A glutamate on a helix of the microcompartment protein CcmK/EutM sits in the middle of this site, with two loops of a nanobody closing around it.

Target: MEKDLARHVIRVAFRNAAELQGLLVLLKEHCSAEEYKVYAAGIASAIDGIGAGLTNKVLSSHPDLAEEIEASLAKYDRLI

Starting nanobody: QVQLVESGGGLVQTGGSLRLSCAASGRTFTIKAMGWFRQAPGKEREFVSSILWNSGRTFYANSVKGRFTISRDNAKNTVYLQMNSLKAEDTAVYYCAAATFYPSSLGREELYLYWGQGTQVTVSS

Modelled complex:
Amino acid sequence: MEKDLARHVIRVAFRNAAELQGLLVLLKEHCSAEEYKVYAAGIASAIDGIGAGLTNKVLSSHPDLAEEIEASLAKYDRLI
Amino acid sequence: QVQLVESGGGLVQTGGSLRLSCAASGRTFTIKAMGWFRQAPGKEREFVSSILWNSGRTFYANSVKGRFTISRDNAKNTVYLQMNSLKAEDTAVYYCAAATFYPSSLGREELYLYWGQGTQVTVSS
Repeated sequence: MEKDLARHVIRVAFRNAAELQGLLVLLKEHCSAEEYKVYAAGIASAIDGIGAGLTNKVLSSHPDLAEEIEASLAKYDRLI
Repeated sequence: QVQLVESGGGLVQTGGSLRLSCAASGRTFTIKAMGWFRQAPGKEREFVSSILWNSGRTFYANSVKGRFTISRDNAKNTVYLQMNSLKAEDTAVYYCAAATFYPSSLGREELYLYWGQGTQVTVSS
């Protein structure tokens, strides 16, 4: 796939994964440890699925985008 | 599907140094970031340092900047924490953690899905 489409796919994957990561923080704060563990396992599985099924495949053919991601995280503590 | 094992903890005097290691095994090619967290008795676990696996870019909690250095050896799938100028407040169980998707915030423990058993670091005067 062309790099501009690959960058878009990465942005969509990150946006959705960040929403799920936000749920981990919220649920840990407001649930019992036992209840949190149940939902955290499901959320972790979903995030792994986005990574394995989408993000990691794109990054394997566009390794320069991995550097862009890491530079953005380093500078802004988020992907912009 | 990533296993983490810490080592290198122990007893040390204030002003001393210690080097922690964390070896990763399993599906290590999925690792995007590794970090160190610590938990003192009666306190919540807190962020210490992290490293992005592809670039080697590093991050530190303000309380350890200038004293601690995180590094990695990609060939050994190992991350290190060099701790210098140790203080009593550095006494804690130190945990290695790994993220297999890039964390949206590098200092949040909830975003690291794999954890080691912890290694005790004790700093005495």

That glutamate is target E70, and the loops are the binder's CDR2 and CDR3. Numbering is sequential along each chain, with no antibody scheme. All structures and binding effects here are computed predictions, not laboratory measurements.

The first variant makes S104->T and L113->Y in CDR3. S104 hydrogen-bonds to target Q21 and touches target A18, while L113 rests on target A44. In silico, affinity improves over the start, and this becomes the working design. T104 keeps the hydrogen bonds and extends its packing to target F14 and Q21, and Y113 stays on A44. Threonine's extra methyl may fill space without sacrificing a hydroxyl, though either substitution could be responsible.

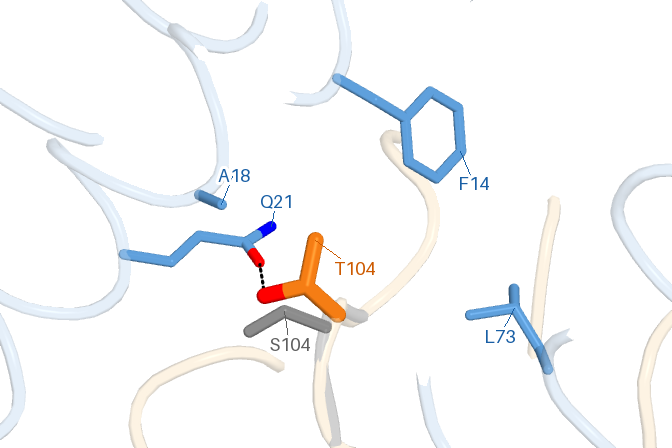
S104->T beside target F14, A18 and Q21, with the old side chain gray, the new one orange and target residues blue. These views use one predicted model apiece and draw its polar contacts as dashes; the text follows the consensus of the predictions, so the two can differ.

Next come F101->M and E110->W. F101 lies against target F14, A17, I47, I50 and G51, and E110 packs on target L24 and V25 and forms a salt bridge with target K28. The prediction is a much worse binder, so both are dropped. M101 retains only I47 and G51, and W110 only L24. A flexible chain probably covers this nonpolar patch less well than a ring, and tryptophan cannot pair with lysine's charge as glutamate does.

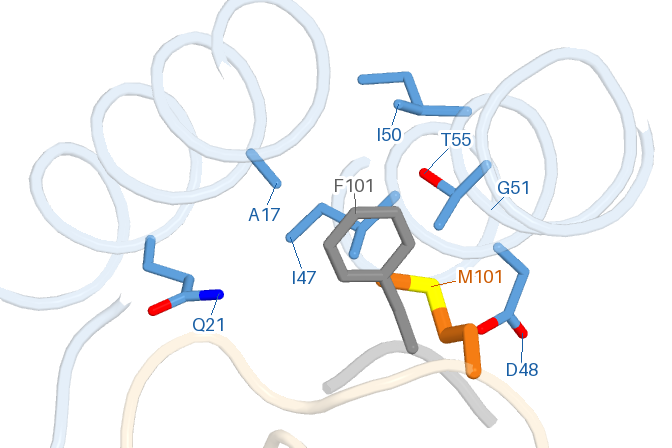
F101->M with target A17, I47, I50 and G51.

L52->F and L111->K change a CDR2 leucine lying on target E70, L73 and A74 and a CDR3 leucine touching target Q21. With these, the binder is predicted to hold the target more firmly, and both are kept. F52 packs on E70 and L73, while K111 only grazes Q21. In CDR1, binder F29 and T30 now reach target A52, and F29's backbone bonds to target N56. The ring may seat the binder so that CDR1 engages, although the lysine's share is unknown.

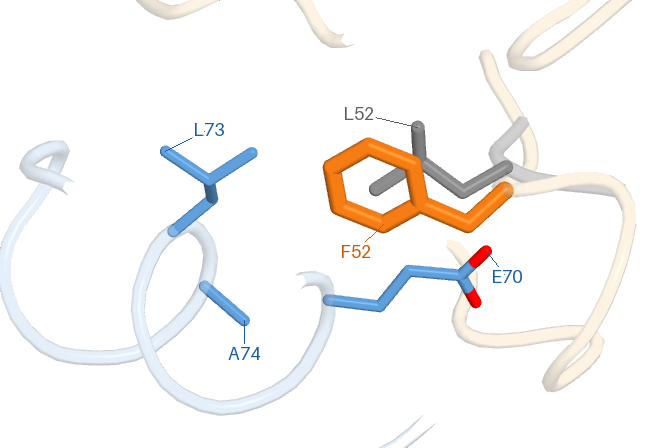
L52->F against target E70, L73 and A74.

R27->G and F52->T replace an arginine that brushes target A52 and the ring on target E70 and L73. Here the pair sharply lowers predicted binding and is discarded. Neither new residue makes a lasting contact, and binder F29 and T30 let go. Threonine is probably too short to reach the helix, and glycine may loosen CDR1.

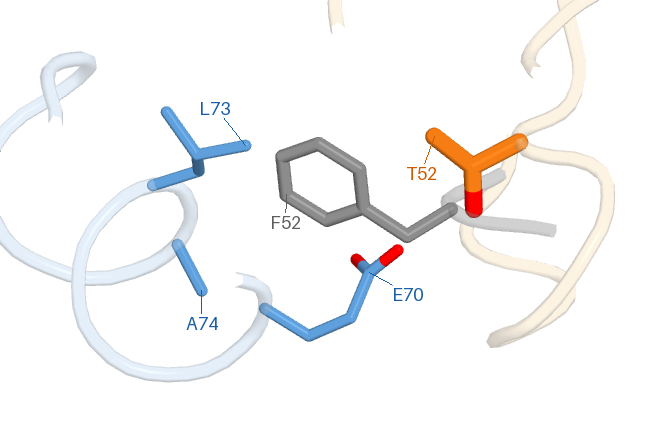
F52->T near target E70, L73 and A74.

Another variant combines T100->S and S105->K. T100 hydrogen-bonds to target D48, and S105 bonds to target D77 through both backbone and side chain. Computed affinity falls far below the working design's. S100 still bonds to D48, but K105 keeps only the backbone bond and forms no salt bridge. A short hydroxyl seems to suit D77 better than a long positive chain, though losing T100's methyl could also matter.

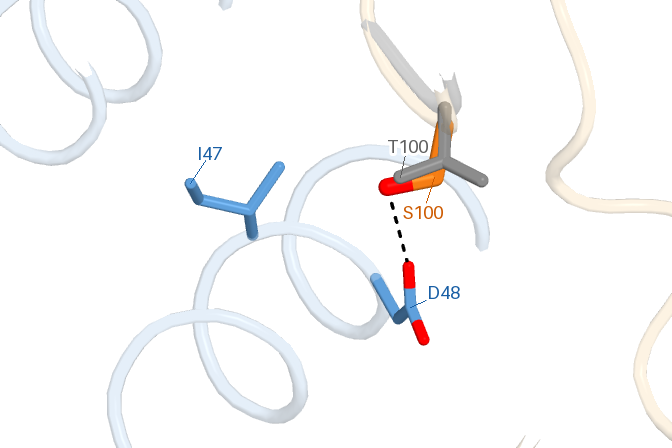
T100->S beside target I47 and D48.

Y102->D and Y113->S exchange two tyrosines. Y102 sits among target F14, I69, E70 and L73 and hydrogen-bonds to E70, while Y113 covers target A40 and A44. This is probably a far weaker binder, and the working design stands. No reliable binding position emerges, so there are no new contacts to read. Aspartate would put a charge in a greasy pocket beside a glutamate, and serine would leave the alanines uncovered.

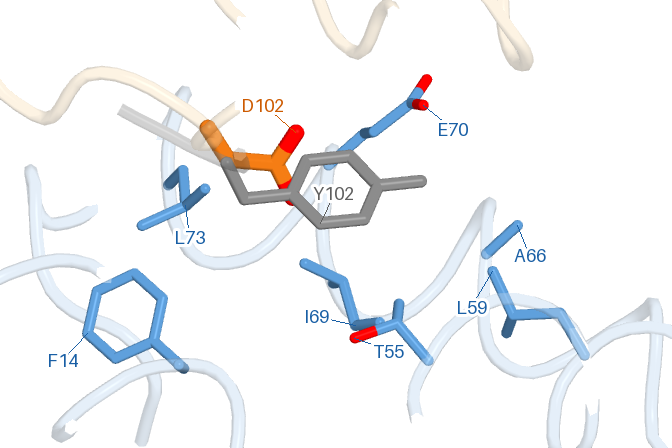
Y102->D among target F14, I69, E70 and L73, with the variant overlaid on the earlier pose.

T30->Y and N54->Y enlarge two residues: T30 touches target A52, and N54 packs on target A66 and E70, with its backbone bonded to E70. With both tyrosines, the modelled grip is much looser, so neither stays. Y30 reaches target A52 and N56, and Y54 shifts onto target A66 and E67 while keeping the backbone bond. Binder F29 loses its hold, suggesting that the added bulk displaces CDR1.

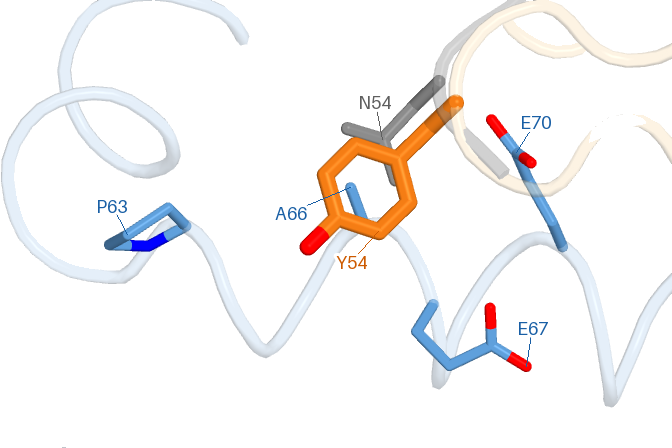
N54->Y beside target A66, E67 and E70.

F52->S and Y102->N alter the two rings that share target E70 and L73. Predicted binding drops steeply, and the pair is set aside. The binder cannot be placed with confidence. Small polar side chains presumably leave both L73 and the neighboring pocket unfilled.

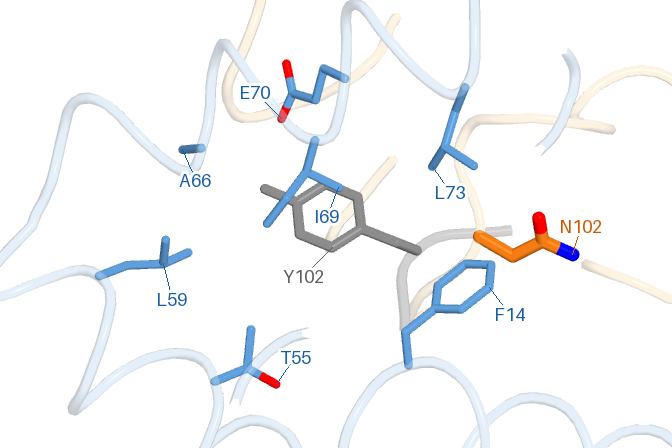
Y102->N near target F14, I69, E70 and L73, with the variant superimposed on the earlier pose.

F29->L and F101->D come next. F29 touches target A52 and bonds to target N56 through its backbone, while F101 now packs on target A17, Q21 and I47. In silico, affinity declines heavily, leaving the working design unchanged. The binder shifts position, L29 loses contact, and D101 hydrogen-bonds to N56, which binder K32 releases. A likely explanation is that aspartate abandons the nonpolar patch for a polar partner.

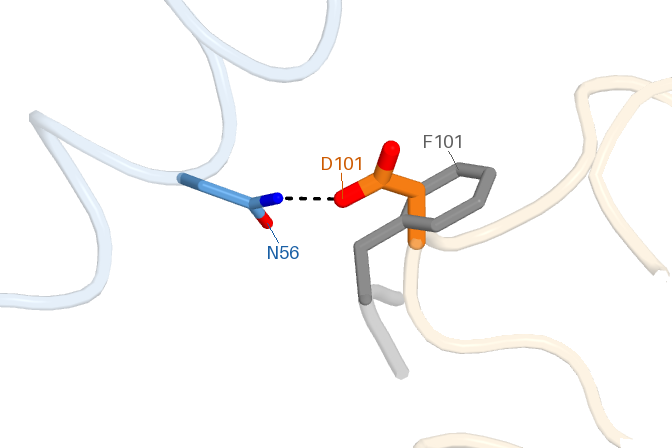
F101->D and target N56, with the old binder overlaid on the new pose.

F52->I and F59->L swap out the CDR2 rings, the first on target E70 and L73 and the second on target A74. The result is probably a much poorer binder and is not kept. I52 only skims E70, L59 of the binder loses contact, and binder F29 and T30 detach. Hydrophobicity alone seems insufficient. Leucine at binder position 52 did reach target L73, so the early branching of isoleucine and threonine may be the wrong shape.

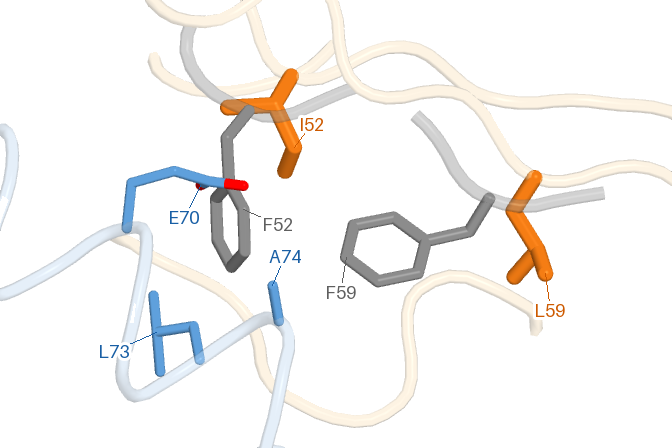
F52->I and F59->L facing target E70, L73 and A74.

In S55->D with Y113->L, the serine bonds to target E70 through backbone and hydroxyl, and the tyrosine covers target A40 and A44. With these changes, the binder is expected to hold far less firmly, and both are rejected. No dependable complex is predicted. Since the starting design docked with L113, suspicion falls mainly on D55, which would replace a hydrogen-bond donor with a charge that repels E70.

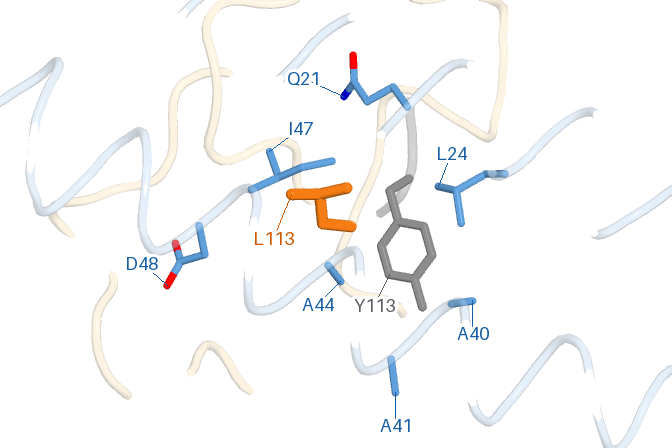
Y113->L near target A40, A44 and I47.

F29->D and Y102->F change the CDR1 ring on target A52 and remove the hydroxyl that bonds Y102 to target E70. Here the pair raises predicted binding and joins the working design. D29 leaves A52 but keeps the backbone bond to target N56, which evidently needs no ring. F102 retains target F14, I69 and E70, gives up target L73 and gains target T55 and L59. It may settle better into the nonpolar pocket without a hydroxyl to satisfy, but the two substitutions cannot be separated.

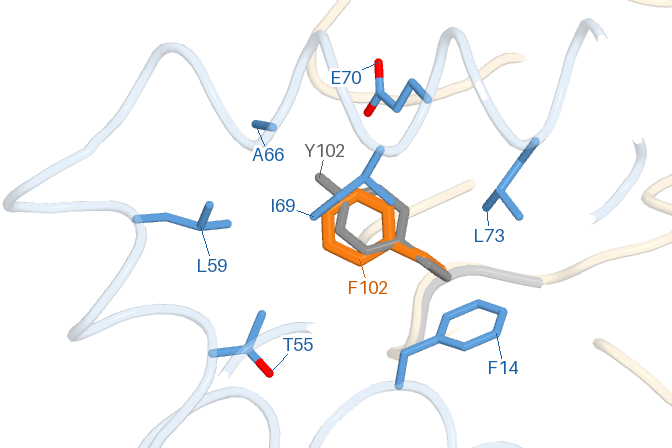
Y102->F among target F14, T55, L59, I69 and E70.

N54->K and F102->W replace the asparagine on target A66 and E70 and the ring in that pocket. Computed affinity declines, so the working design stays. W102 keeps F102's partners, adds target A66 and L73, and hydrogen-bonds to E70. K54 keeps its backbone bond but stops packing on E70. The contacts do not readily explain the decline, though tryptophan may crowd the pocket or lysine may fit poorly.

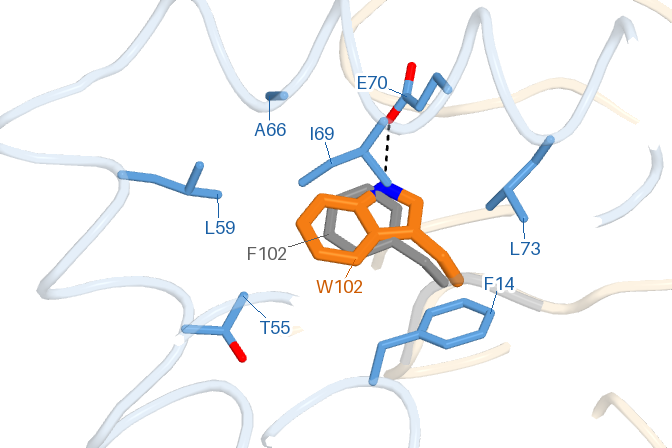
F102->W among target F14, L59, A66, E70 and L73.

S55->N and Y114->W act on the serine bonded to target E70 and a tyrosine that packs on and hydrogen-bonds to target D48. The prediction is a far worse binder, and neither is retained. N55 bonds to both target E67 and E70, but binder R57 loses its salt bridge to E67. W114 has no stable contact, and binder D29 and T30 disengage. Asparagine may compete with the arginine, while tryptophan lacks the hydroxyl that D48 likely accepts.

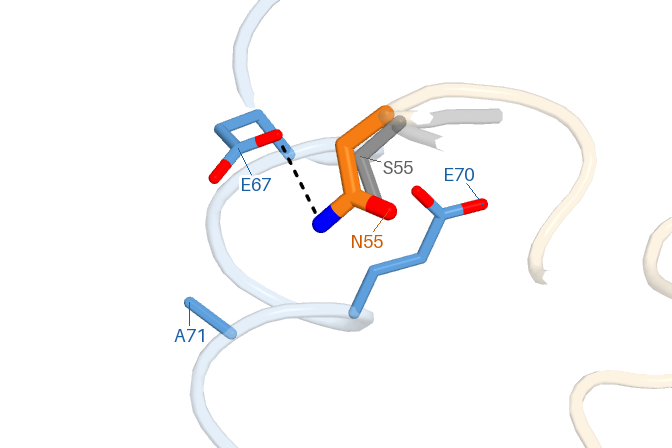
S55->N beside target E67, E70 and A71.

K32->L and R57->Y remove two positive charges. K32 hydrogen-bonds to target N56, and R57 pairs with target E67 and rests on target A71. With them replaced, the predicted hold is far weaker, and the variant is dropped. Its placement is too uncertain to interpret. Leucine's side chain cannot hydrogen-bond and tyrosine cannot form the salt bridge, either of which could be costly on this acidic face.

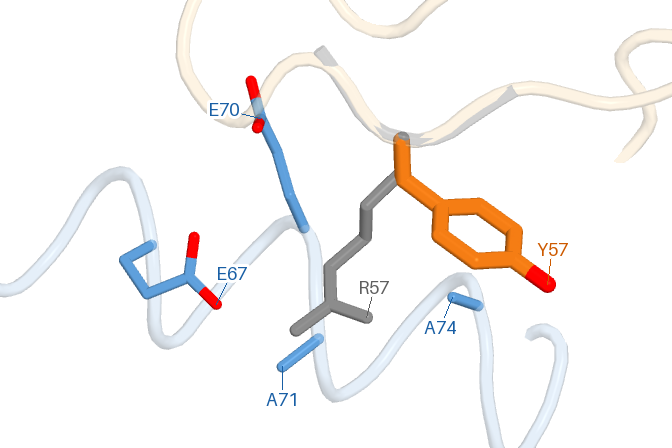
R57->Y near target E67, E70 and A71, with the variant laid over the earlier pose.

Y113->F and Y114->F strip the hydroxyls from the rings on target A40 and A44 and on target D48. This lowers predicted binding greatly, so both tyrosines remain. F113 moves to target A44 and I47, F114 loses D48, and binder D29 and T30 again release. The missing hydrogen bond to D48 is the most plausible cause, although Y113's hydroxyl may contribute.

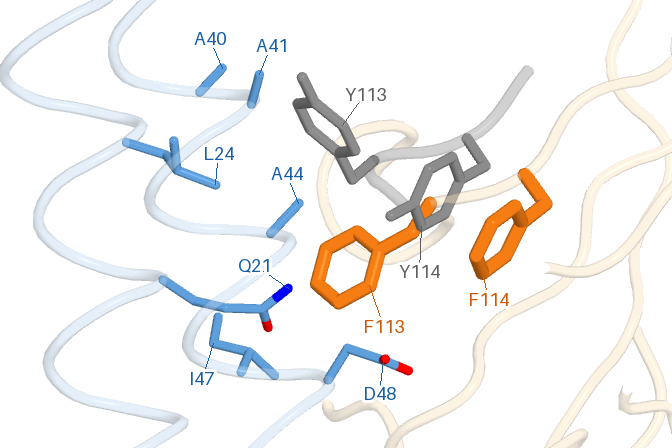
Y113->F and Y114->F near target A40, A44, I47 and D48.

S105->N and Y114->D replace the hydroxyl-bearing residues bonded to target D77 and D48, respectively. In silico, affinity ends up far below the working design's. N105 keeps only its backbone bond, as lysine did, and D114 makes no lasting contact, probably repelled by D48. Both target aspartates appear to prefer the original hydroxyls.

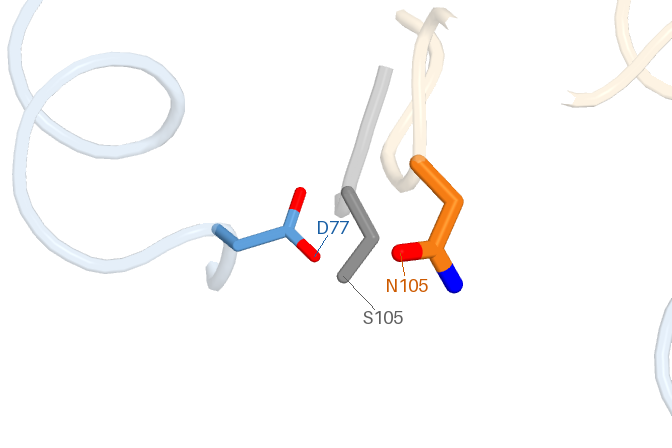
S105->N beside target D77.

The best design overall is predicted to bind far better than the start and has a confidently modelled interface. It carries F29->D, L52->F, Y102->F, S104->T, L111->K and L113->Y.

Final nanobody: QVQLVESGGGLVQTGGSLRLSCAASGRTDTIKAMGWFRQAPGKEREFVSSIFWNSGRTFYANSVKGRFTISRDNAKNTVYLQMNSLKAEDTAVYYCAAATFFPTSLGREEKYYYWGQGTQVTVSS

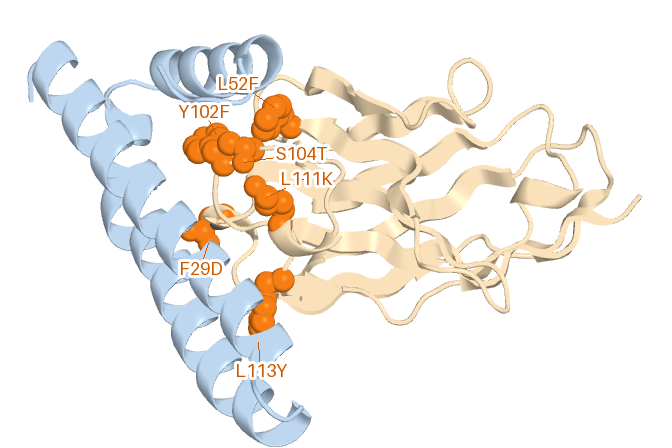
The final complex, with the target pale blue, the binder pale orange and side chains that differ from the start as orange spheres.

For this target, the predictions favor aromatic rings on the nonpolar surfaces: binder F102 in the pocket of target F14, T55, L59 and I69, binder F101 on target A17 and I47, binder F52 and F59 along target L73 and A74, and binder Y113 over target A40 and A44.

For the acidic residues they mostly favor hydroxyls: binder S55 at target E70, binder T100 and Y114 at target D48, and binder S105 at target D77. Binder N54's backbone also holds E70, binder R57 pairs with target E67, and binder K32 and the backbone of D29 secure target N56.

They disfavor small or polar replacements for the packing rings, negative charges facing the target's acids, extra bulk at binder positions 30 and 54, and changes that pull CDR1 away. Because every substitution came with a partner, these preferences are inferences from paired changes.